The binder covers a patch of loops and short helical stretches on a thioredoxin-like fold domain-containing protein from Alphaproteobacteria. This surface mixes nonpolar side chains with an arginine, a histidine and several acidic residues.

Target sequence: MGAPRPAGAATEVTPEPAPAVELIVLEARGCPMCQLFRDEIAPLYRASARARQAPLRFVDIAHTDIDTLGLAAPVEVIPTVIVMRDGVEIDRLVGYTGPEIFMRAVRLMLGESP

The binder is an antibody Fv, with a heavy and a light chain.

Starting design: VH: QVQLQESGPGLVAPSQSLSITCTVSGFSLIIPIVNWVRQPPGKGLEWLGMILVIWFPVYNSALKSRLSISKDNSKSQVFLKMNSLHTDDTARYYCARVRRSAMAYWGQGTTLTVSS VL: DIVLTQSPASLSASVGETVTITCRASGNVGNYLAWYQQKQGKSPQLLVYYASNLADGVPSRFSGSGSGTQYSLKINSLQPDDFGSYYCQHSEDYPPTFGGGTKLEIK

This is the structural model for those sequences.
């Protein structure tokens, strides 16, 4: 029987630093447009060079206290993509836009290069 | 801090409809997930439904055909509507705000009596 | 739907005793299990979330434990204010459901 891990400490594992920029995708189970995001946008984005610098992270709003995410405004629609830089929301994309509009919007919000 | 308050009609005849409003105050930039729960006199808690975002309500399957939950973020209000009331719907009705996947804040509840 | 079965349905105990209430789920709820206290004539109040975390302001004599399908609420050194009804509730999936409740009475 192993000892239970201490609360709040889990292990001595040193986590990788959080990326300077990340895209947080707010979703919920059973949301059809959230599933379309996962099916159509996520694979395309993850194949792009930009995804290494600004990875996608999915957050289920029913299972995560989104008040702790430092969001700048209420969330009224899912999926909503929050652009976080150094823990601060700098922009967001509300709703499902399809892959072409998503990729263009992210490029504009994060810059053309790399 | 966060407060919730239910308001409803009190007494309603069978076959009529119920509308209850939950007003959320005490602040928050983020409109939380709100649940509706009822408790018949002397009985346990029964989950009725919840609303995660404006367009995403979820309902108790046994009551789904009679329920409608909506919210208006600009007024910080959540609404419960129930059609075709029966005397079995007599209960105290609560709204509750979710934090950390649990109903952390509850209103004081409002009593509905369904009687001829 | 996941069904929660609480045991016992009622319990009598004296001030100063330690009691344990159990909640069995019909499916794995992944520690998305909460406990509520409801005193006579009042609204429910959250005691425990995520199986074992105490809500703000809850005395340390309350503790939650368990995983998977088996969960418990333990109350050490019962106080007069602890008498009332206790409910478990899961939030792993839709619909989130309540247990049937446990009424804790003074002996």
């Amino acid at each position: 029987m192993g000892a239970p891990r201490p609360a709040g400490a889990a292990t001595e594992v040193t986590p990788e630093p959080a990326p300077a920029v990340e895209l947080i995708v707010l979703e919920a189970r059973g949301c059809p447009m959230c599933q379309l995001f996962r099916d159509e946008i996520a694979p395309l984005y993850r194949a792009s060079a930009r995804a290494r610098q600004a990875p996608l992270r999915f957050v289920d709003i029913a299972h995560t206290d989104i008040d702790t995410l430092g969001l700048a405004a209420p969330v009224e629609v899912i999926p909503t993509v929050i652009v976080m830089r150094d823990g601060v929301e700098i922009d967001r994309l509300v709703g499902y836009t399809g892959p072409e509009i998503f990729m263009r919007a992210v490029r504009l919000m994060l810059g053309e290069s790399p | 801090q966060v407060q919730l308050q239910e308001s409803g009609p009190g007494l309603v005849a069978p076959s009529q409809s119920l509308s209850i409003t939950c007003t959320v105050s005490g602040f928050s930039l983020i409109i939380p997930i709100v649940n509706w729960v009822r408790q018949p006199p002397g009985k346990g808690l029964e989950w009725l439904g919840m609303i995660l975002v404006i367009w995403f309500p979820v309902y108790n399957s046994a009551l789904k055909s009679r329920l409608s939950i909506s919210k208006d973020n600009s007024k910080s209000q959540v609404f419960l509507k129930m059609n075709s009331l029966h005397t079995d719907d007599t209960a105290r009705y609560y709204c509750a705000r979710v934090r950390r996947s649990a109903m952390a804040y509850w209103g004081q509840g409002t009593t509905l009596t369904v009687s001829s | 739907d996941i069904v929660l079965t609480q045991s016992p349905a009622s319990l009598s105990a004296s001030v100063g005793e330690t009691v344990t209430i159990t909640c069995r789920a019909s499916g794995n709820v992944g520690n998305y299990l909460a406990w509520y206290q409801q005193k006579q004539g009042k609204s429910p109040q959250l005691l425990v979330y995520y199986a074992s975390n105490l809500a703000d302001g809850v005395p340390s004599r309350f503790s939650g434990s368990g995983s998977g399908t088996q969960y418990s609420l333990k109350i050490n050194s019962l106080q007069p204010d602890d008498f009332g009804s206790y409910y478990c509730q899961h939030s792993e999936d839709y619909p989130p459901t309540f247990g049937g409740g446990t009424k804790l009475e003074i002996k």

Residues are numbered sequentially along each chain, not by an antibody convention. All structures and binding outcomes here are computed predictions, and none has been measured.

At the start, heavy CDR-H1 lies against target Ile61, Ala62, Ile66, Leu71 and Pro74, while CDR-H2 reaches target Cys31, Glu76 and Ile78. Arginines in CDR-H3 pair with target Asp65 and Asp67, and the light chain holds target Arg29 and His63. Each design is made from the best design so far and compared with it.

## Design 1

What does heavy L29F + V53I do to predicted affinity for the target?

Prediction: It lowers it. Heavy Leu29 only grazes target residues 71–74, whereas phenylalanine rests on Ala73. Isoleucine at heavy 53 keeps valine's contacts with target Glu76 and Ile78 and adds Val77, but heavy Ile33 loses target Ala62. The larger side chains may shift the neighboring loops, though their effects cannot be separated here. Neither is kept.

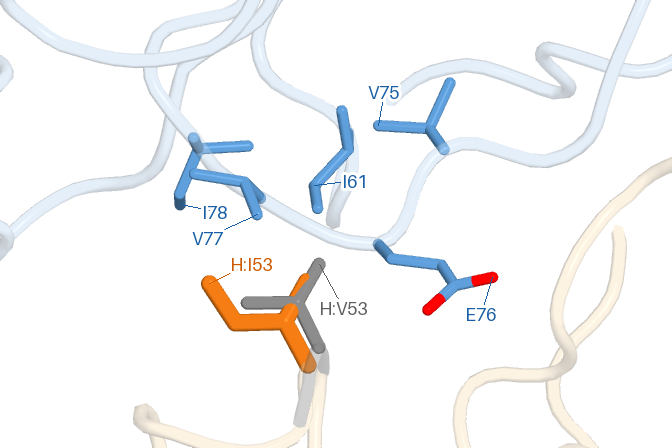
Heavy V53I beside target Glu76, Val77 and Ile78, with the old side chain gray, the new one orange and target residues blue. Dashes in these pictures mark polar contacts in a single prediction; the text counts only contacts that most of the models share.

## Design 2

Is heavy I31S predicted to be a gain-of-affinity replacement?

Prediction: Yes, affinity improves. Heavy Ile31 in CDR-H1 hardly reaches target Pro74, while serine sits against target Ile66. Heavy Ile30 gains a backbone-to-backbone hydrogen bond with target Val75, and heavy Pro32 now packs on that valine. Although CDR-H2 gives up some packing, the smaller residue seems to let CDR-H1 settle more closely. This becomes the best design so far.

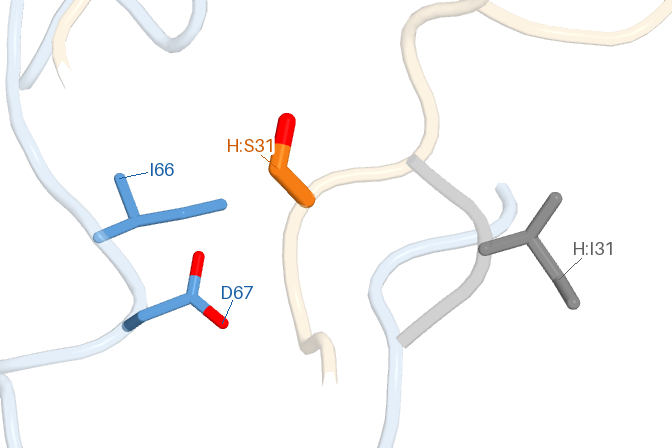
Heavy I31S near target Ile66 and Asp67, with the old binder laid onto the new pose.

## Design 3

Is the predicted effect of heavy P32Y + I33F enhancing, neutral or detrimental?

Prediction: Strongly detrimental. Heavy Pro32 packs on target Ile61 and Val75, and heavy Ile33 on Ile61 and Ala62. With both replaced, the binder cannot be placed reliably, so its new contacts are unknown. Two aromatic rings may be too bulky here, and losing proline may also reshape the loop. The pair is dropped.

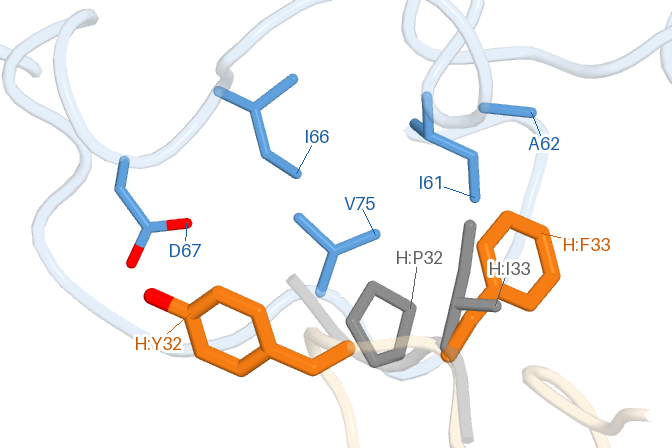
Heavy P32Y + I33F laid onto the earlier design's pose, near target Ile61, Ala62 and Val75.

## Design 4

What does heavy V98L do to predicted affinity?

Prediction: It lowers it. Heavy Val98 in CDR-H3 has no consistent contact with the target, and the longer leucine reaches target Ala62. That added contact does not explain the loss. Valine, which branches next to the backbone, may support the loop's shape better, and it stays.

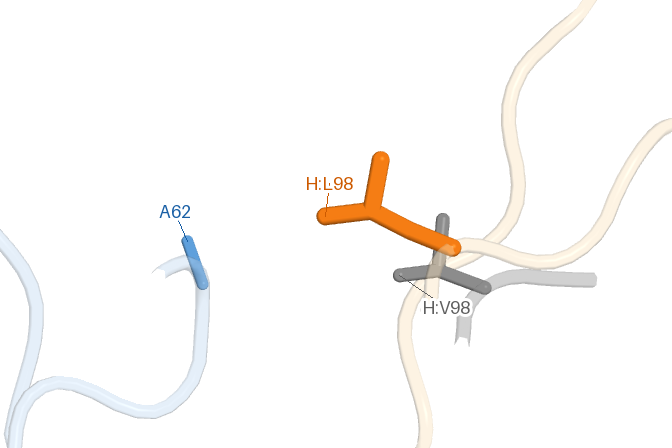
Heavy V98L beside target Ala62.

## Design 5

Is heavy L29Y + light Y94R predicted to gain affinity?

Prediction: No, it reduces affinity sharply. Heavy Leu29 only brushes the target, but light Tyr94 packs on target Arg29 and hydrogen-bonds to its backbone. The variant has no dependable pose. Setting one arginine beside another could cause repulsion, although the heavy-chain tyrosine may also contribute. Both are discarded.

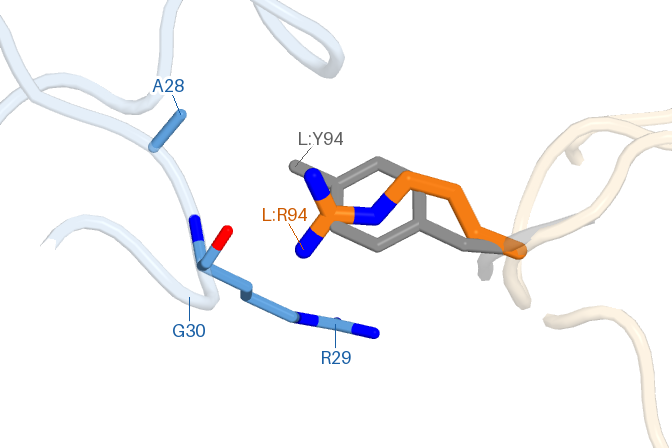
Light Y94R laid onto the earlier design's pose, near target Ala28, Arg29 and Gly30.

## Design 6

How does heavy V53L classify in predicted affinity: enhancing, neutral or detrimental?

Prediction: Strongly detrimental. Heavy Val53 in CDR-H2 lies on target Glu76, Val77 and Ile78. Leucine trades Val77 for Ile61 and Val75, while heavy Ile30 loses its backbone bond to target Val75 and heavy Pro32 loses its packing there. The larger side chain appears to intrude on space that CDR-H1 uses. Valine stays.

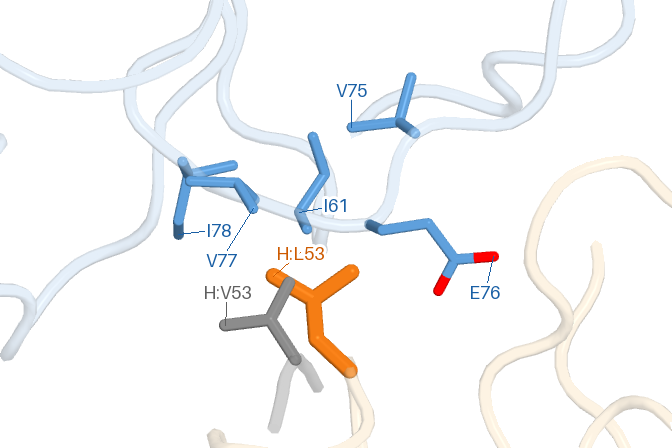
Heavy V53L among target Ile61, Val75, Glu76, Val77 and Ile78.

## Design 7

What does heavy I30M + R100K do to predicted affinity?

Prediction: It raises it. Methionine at heavy 30 keeps isoleucine's packing on target Ile66, Asp67, Leu71 and Ala73, retains the backbone bonds to Asp67 and Val75, and adds Pro74. Lysine at heavy 100 still touches target Asp65 but lacks arginine's salt bridge. Heavy Ser101 also gains packing on target His63.

Flexible methionine may fit this largely nonpolar patch better, but neither replacement can be credited alone. Both are carried forward in the new best design so far.

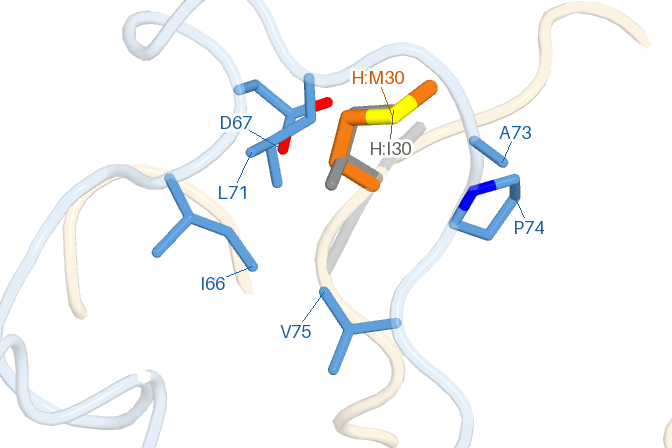
Heavy I30M among target Ile66, Asp67, Leu71, Ala73, Pro74 and Val75.

## Design 8

Is heavy S28D expected to be a gain-of-affinity replacement?

Prediction: No, affinity is about unchanged. Heavy Ser28 skims target Pro74, and aspartate packs against it. Proline offers the new charge no partner, which may be why the closer contact brings no clear benefit. Serine is retained.

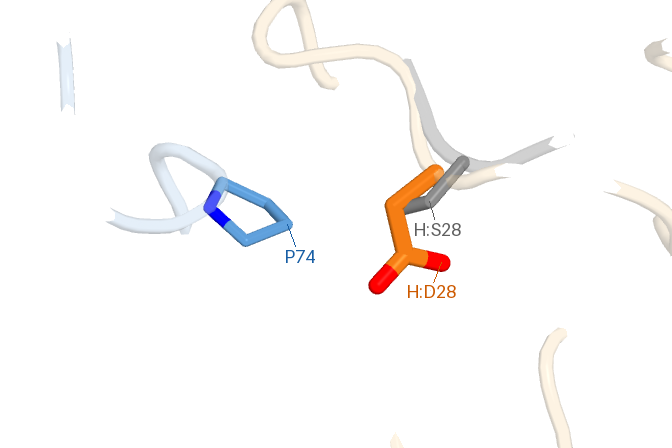
Heavy S28D near target Pro74, with the old binder laid onto the new pose.

## Design 9

Is the modelled effect of heavy P57T on affinity enhancing, neutral or detrimental?

Prediction: Neutral. Neither proline nor threonine at this CDR-H2 position makes lasting contact with the target, and the loop apparently tolerates either. Proline is retained.

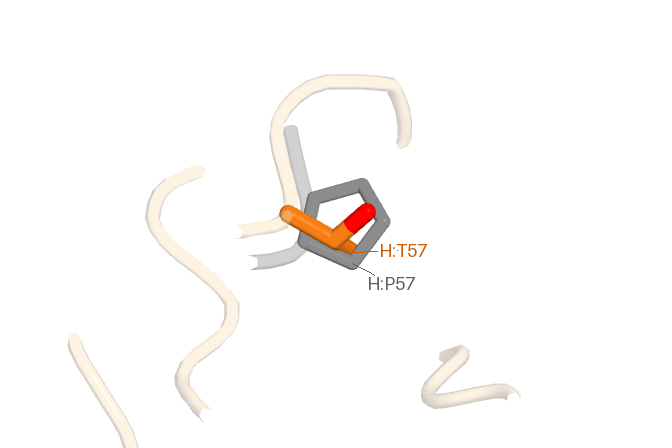
Heavy P57T, with no target residue close enough to be drawn.

## Design 10

What does heavy V98L do to predicted affinity now that heavy Met30 and Lys100 are present?

Prediction: It lowers it sharply. Leucine again reaches target Ala62, which valine does not. This time heavy Ile33 loses Ala62, and heavy Pro32 loses target Ile61 and Val75. New contacts elsewhere, including a salt bridge from heavy Arg97 to target Asp67, do not compensate. Leucine may be displacing CDR-H1, and it is again dropped.

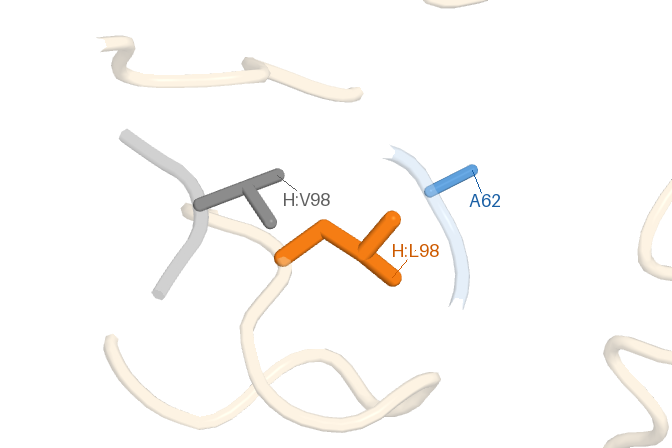
Heavy V98L next to target Ala62.

## Design 11

Is heavy S101F predicted to improve affinity?

Prediction: No, it reduces affinity greatly. Heavy Ser101 in CDR-H3 hydrogen-bonds to the backbone of target Ala62 and His63. Phenylalanine packs on His63 and Thr64 but has no hydroxyl to make those bonds. This stretch of exposed backbone seems to suit a small polar partner, and serine stays.

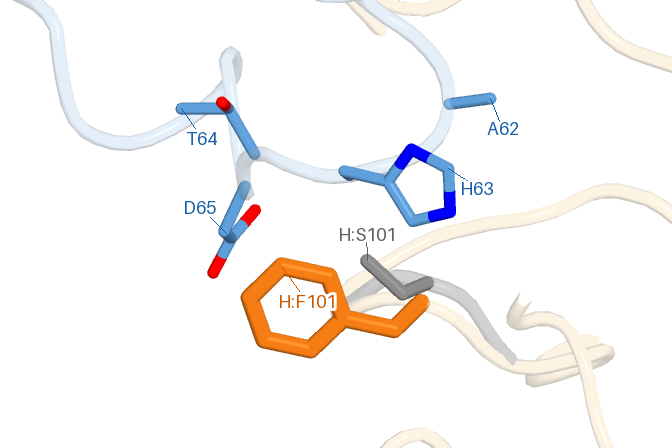
Heavy S101F beside target Ala62, His63, Thr64 and Asp65.

## Design 12

How does heavy L52I + F56L classify in predicted affinity: enhancing, neutral or detrimental?

Prediction: Detrimental. Heavy Leu52 scarcely meets target Ala28, while isoleucine packs on Ala28 and Ile61. Heavy Phe56 spans target Arg29, Gly30 and Cys31, but leucine covers only Gly30. Light Glu92 loses its salt bridge to target Arg29, and heavy Ser101 swaps its bond to target Ala62 for one to Thr64. Losing the broad ring is a plausible cause, though it is not isolated. Neither replacement is kept.

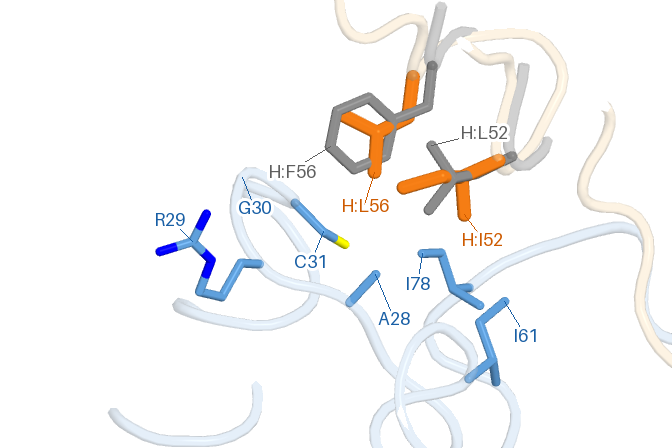
Heavy L52I + F56L near target Ala28, Arg29, Gly30, Cys31 and Ile61.

## Design 13

What does heavy F56L + S101G do to predicted affinity?

Prediction: It lowers it. Leucine at heavy 56 again holds only target Gly30. Glycine at heavy 101 gives up serine's bonds to target Ala62 and His63, although heavy Lys100 gains a backbone hydrogen bond to target Asp65. Both replacements remove contacts, so either could be responsible, and both are dropped.

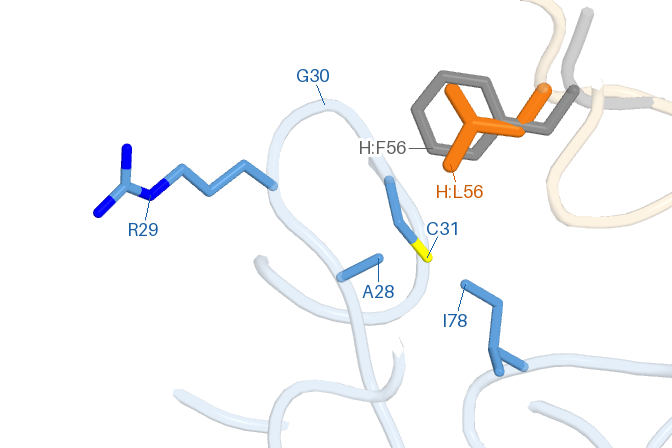
Heavy F56L beside target Arg29, Gly30 and Cys31.

## Design 14

Is heavy P32L + light D93N predicted to gain affinity?

Prediction: No, affinity falls steeply. Leucine at heavy 32 loses proline's hold on target Ile61 and Val75. Light Asp93 forms a salt bridge with target Arg29, whereas neutral asparagine hardly touches it. Heavy Met30 also loses target Pro74, and heavy Ser101 its bond to target Ala62. Altered loop shape and lost charge pairing could each matter. The pair is discarded.

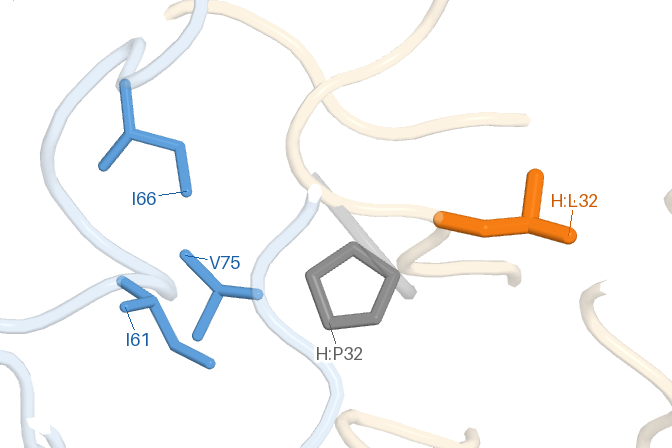
Heavy P32L near target Ile61, Ile66 and Val75.

## Design 15

Is the predicted effect of heavy V53I alone enhancing, neutral or detrimental?

Prediction: Strongly detrimental. Isoleucine touches the same target residues as valine, Glu76, Val77 and Ile78, while heavy framework residue Asn73 loses target Glu76. So small a change in contacts does not account for the drop. Together with the leucine result, it suggests there is little room for an extra carbon. Valine stays.

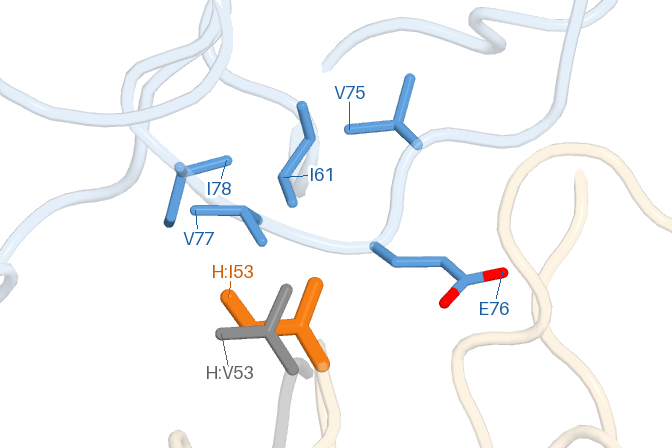
Heavy V53I against target Glu76, Val77 and Ile78.

## Design 16

What does heavy I33R + light Y94L do to predicted affinity?

Prediction: It lowers it greatly. Heavy Ile33 normally packs on target Ile61 and Ala62, and light Tyr94 holds target Arg29. No trustworthy pose emerges for the variant. Arginine brings charge to a nonpolar spot, and leucine lacks tyrosine's ring and hydroxyl, so either could disrupt the interface. Neither is kept.

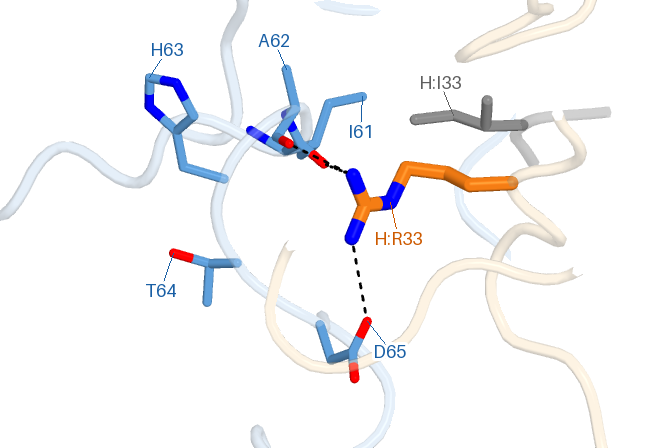
Heavy I33R near target Ile61, Ala62 and His63.

## Design 17

Is heavy S28W + M30I expected to gain affinity?

Prediction: No, it reduces affinity. Tryptophan at heavy 28 finds no steady partner, losing serine's slight touch on target Pro74. Isoleucine at heavy 30 makes the same contacts as methionine, while heavy Ser101 stops packing on target His63. The result is consistent with a preference for methionine, but tryptophan could also be the cause. Both are dropped.

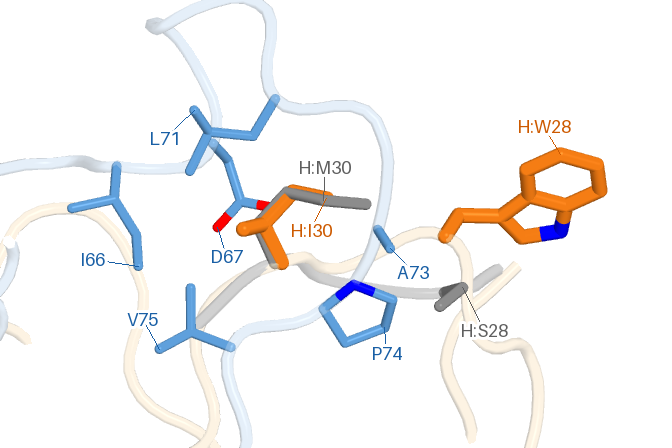
Heavy S28W + M30I near target Ile66, Asp67, Leu71, Ala73, Pro74 and Val75.

## Design 18

How does heavy I33W classify in predicted affinity: enhancing, neutral or detrimental?

Prediction: Strongly detrimental. Tryptophan keeps isoleucine's contact with target Ala62 but loses Ile61. Heavy Pro32 also loses target Ile61, and heavy Met30 stops packing on target Ile66 and Asp67. Despite added CDR-H2 contacts, the large ring seems to pry CDR-H1 out of place. Isoleucine stays.

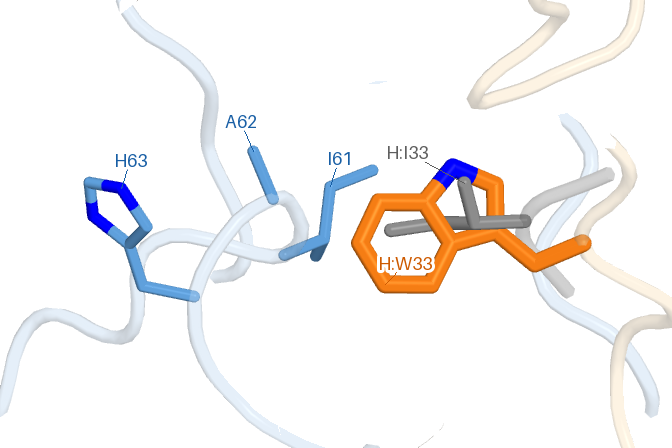
Heavy I33W near target Ile61, Ala62 and His63, with the old binder laid onto the new pose.

## What this target wants from a binder

The best design overall is Design 7, which carries heavy I30M + I31S + R100K. Its modelled interface is confident, and it is predicted to bind far better than the starting design.

Final design: VH: QVQLQESGPGLVAPSQSLSITCTVSGFSLMSPIVNWVRQPPGKGLEWLGMILVIWFPVYNSALKSRLSISKDNSKSQVFLKMNSLHTDDTARYYCARVRKSAMAYWGQGTTLTVSS VL: DIVLTQSPASLSASVGETVTITCRASGNVGNYLAWYQQKQGKSPQLLVYYASNLADGVPSRFSGSGSGTQYSLKINSLQPDDFGSYYCQHSEDYPPTFGGGTKLEIK

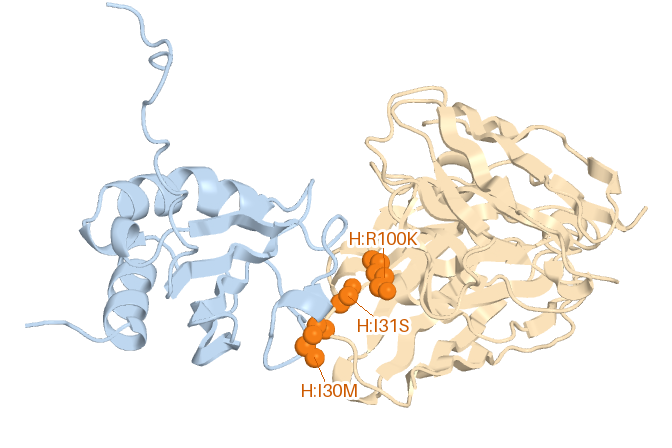
The final complex, with the target pale blue, the binder pale orange and side chains that differ from the start shown as orange spheres.

The predictions favor a closely seated CDR-H1. A small serine at heavy 31 is the only replacement that improves predicted affinity on its own. Around it, heavy Met30 covers the largely nonpolar patch from target Ile66 to Pro74 and bonds to the Val75 backbone, while compact heavy Pro32 and Ile33 meet target Ile61.

Elsewhere, they favor valine at heavy 53 against target Glu76 to Ile78, and a small hydroxyl at heavy 101 for the backbone of target Ala62 and His63. Basic residues at heavy 99 and 100 face target Asp65. Aromatic heavy Trp55 and Phe56 cover the region around target Cys31, and acidic light Glu92 and Asp93 join light Tyr94 around target Arg29. Support for these basic, aromatic and acidic residues comes only from modelled contacts and paired replacements.

The predictions argue against extra bulk at heavy 33, 53, 98 and 101, even when it adds a contact, and advise caution in replacing heavy Pro32 or stripping partners from target Arg29. Heavy 28 tolerates aspartate and heavy 57 threonine, with no predicted gain from either.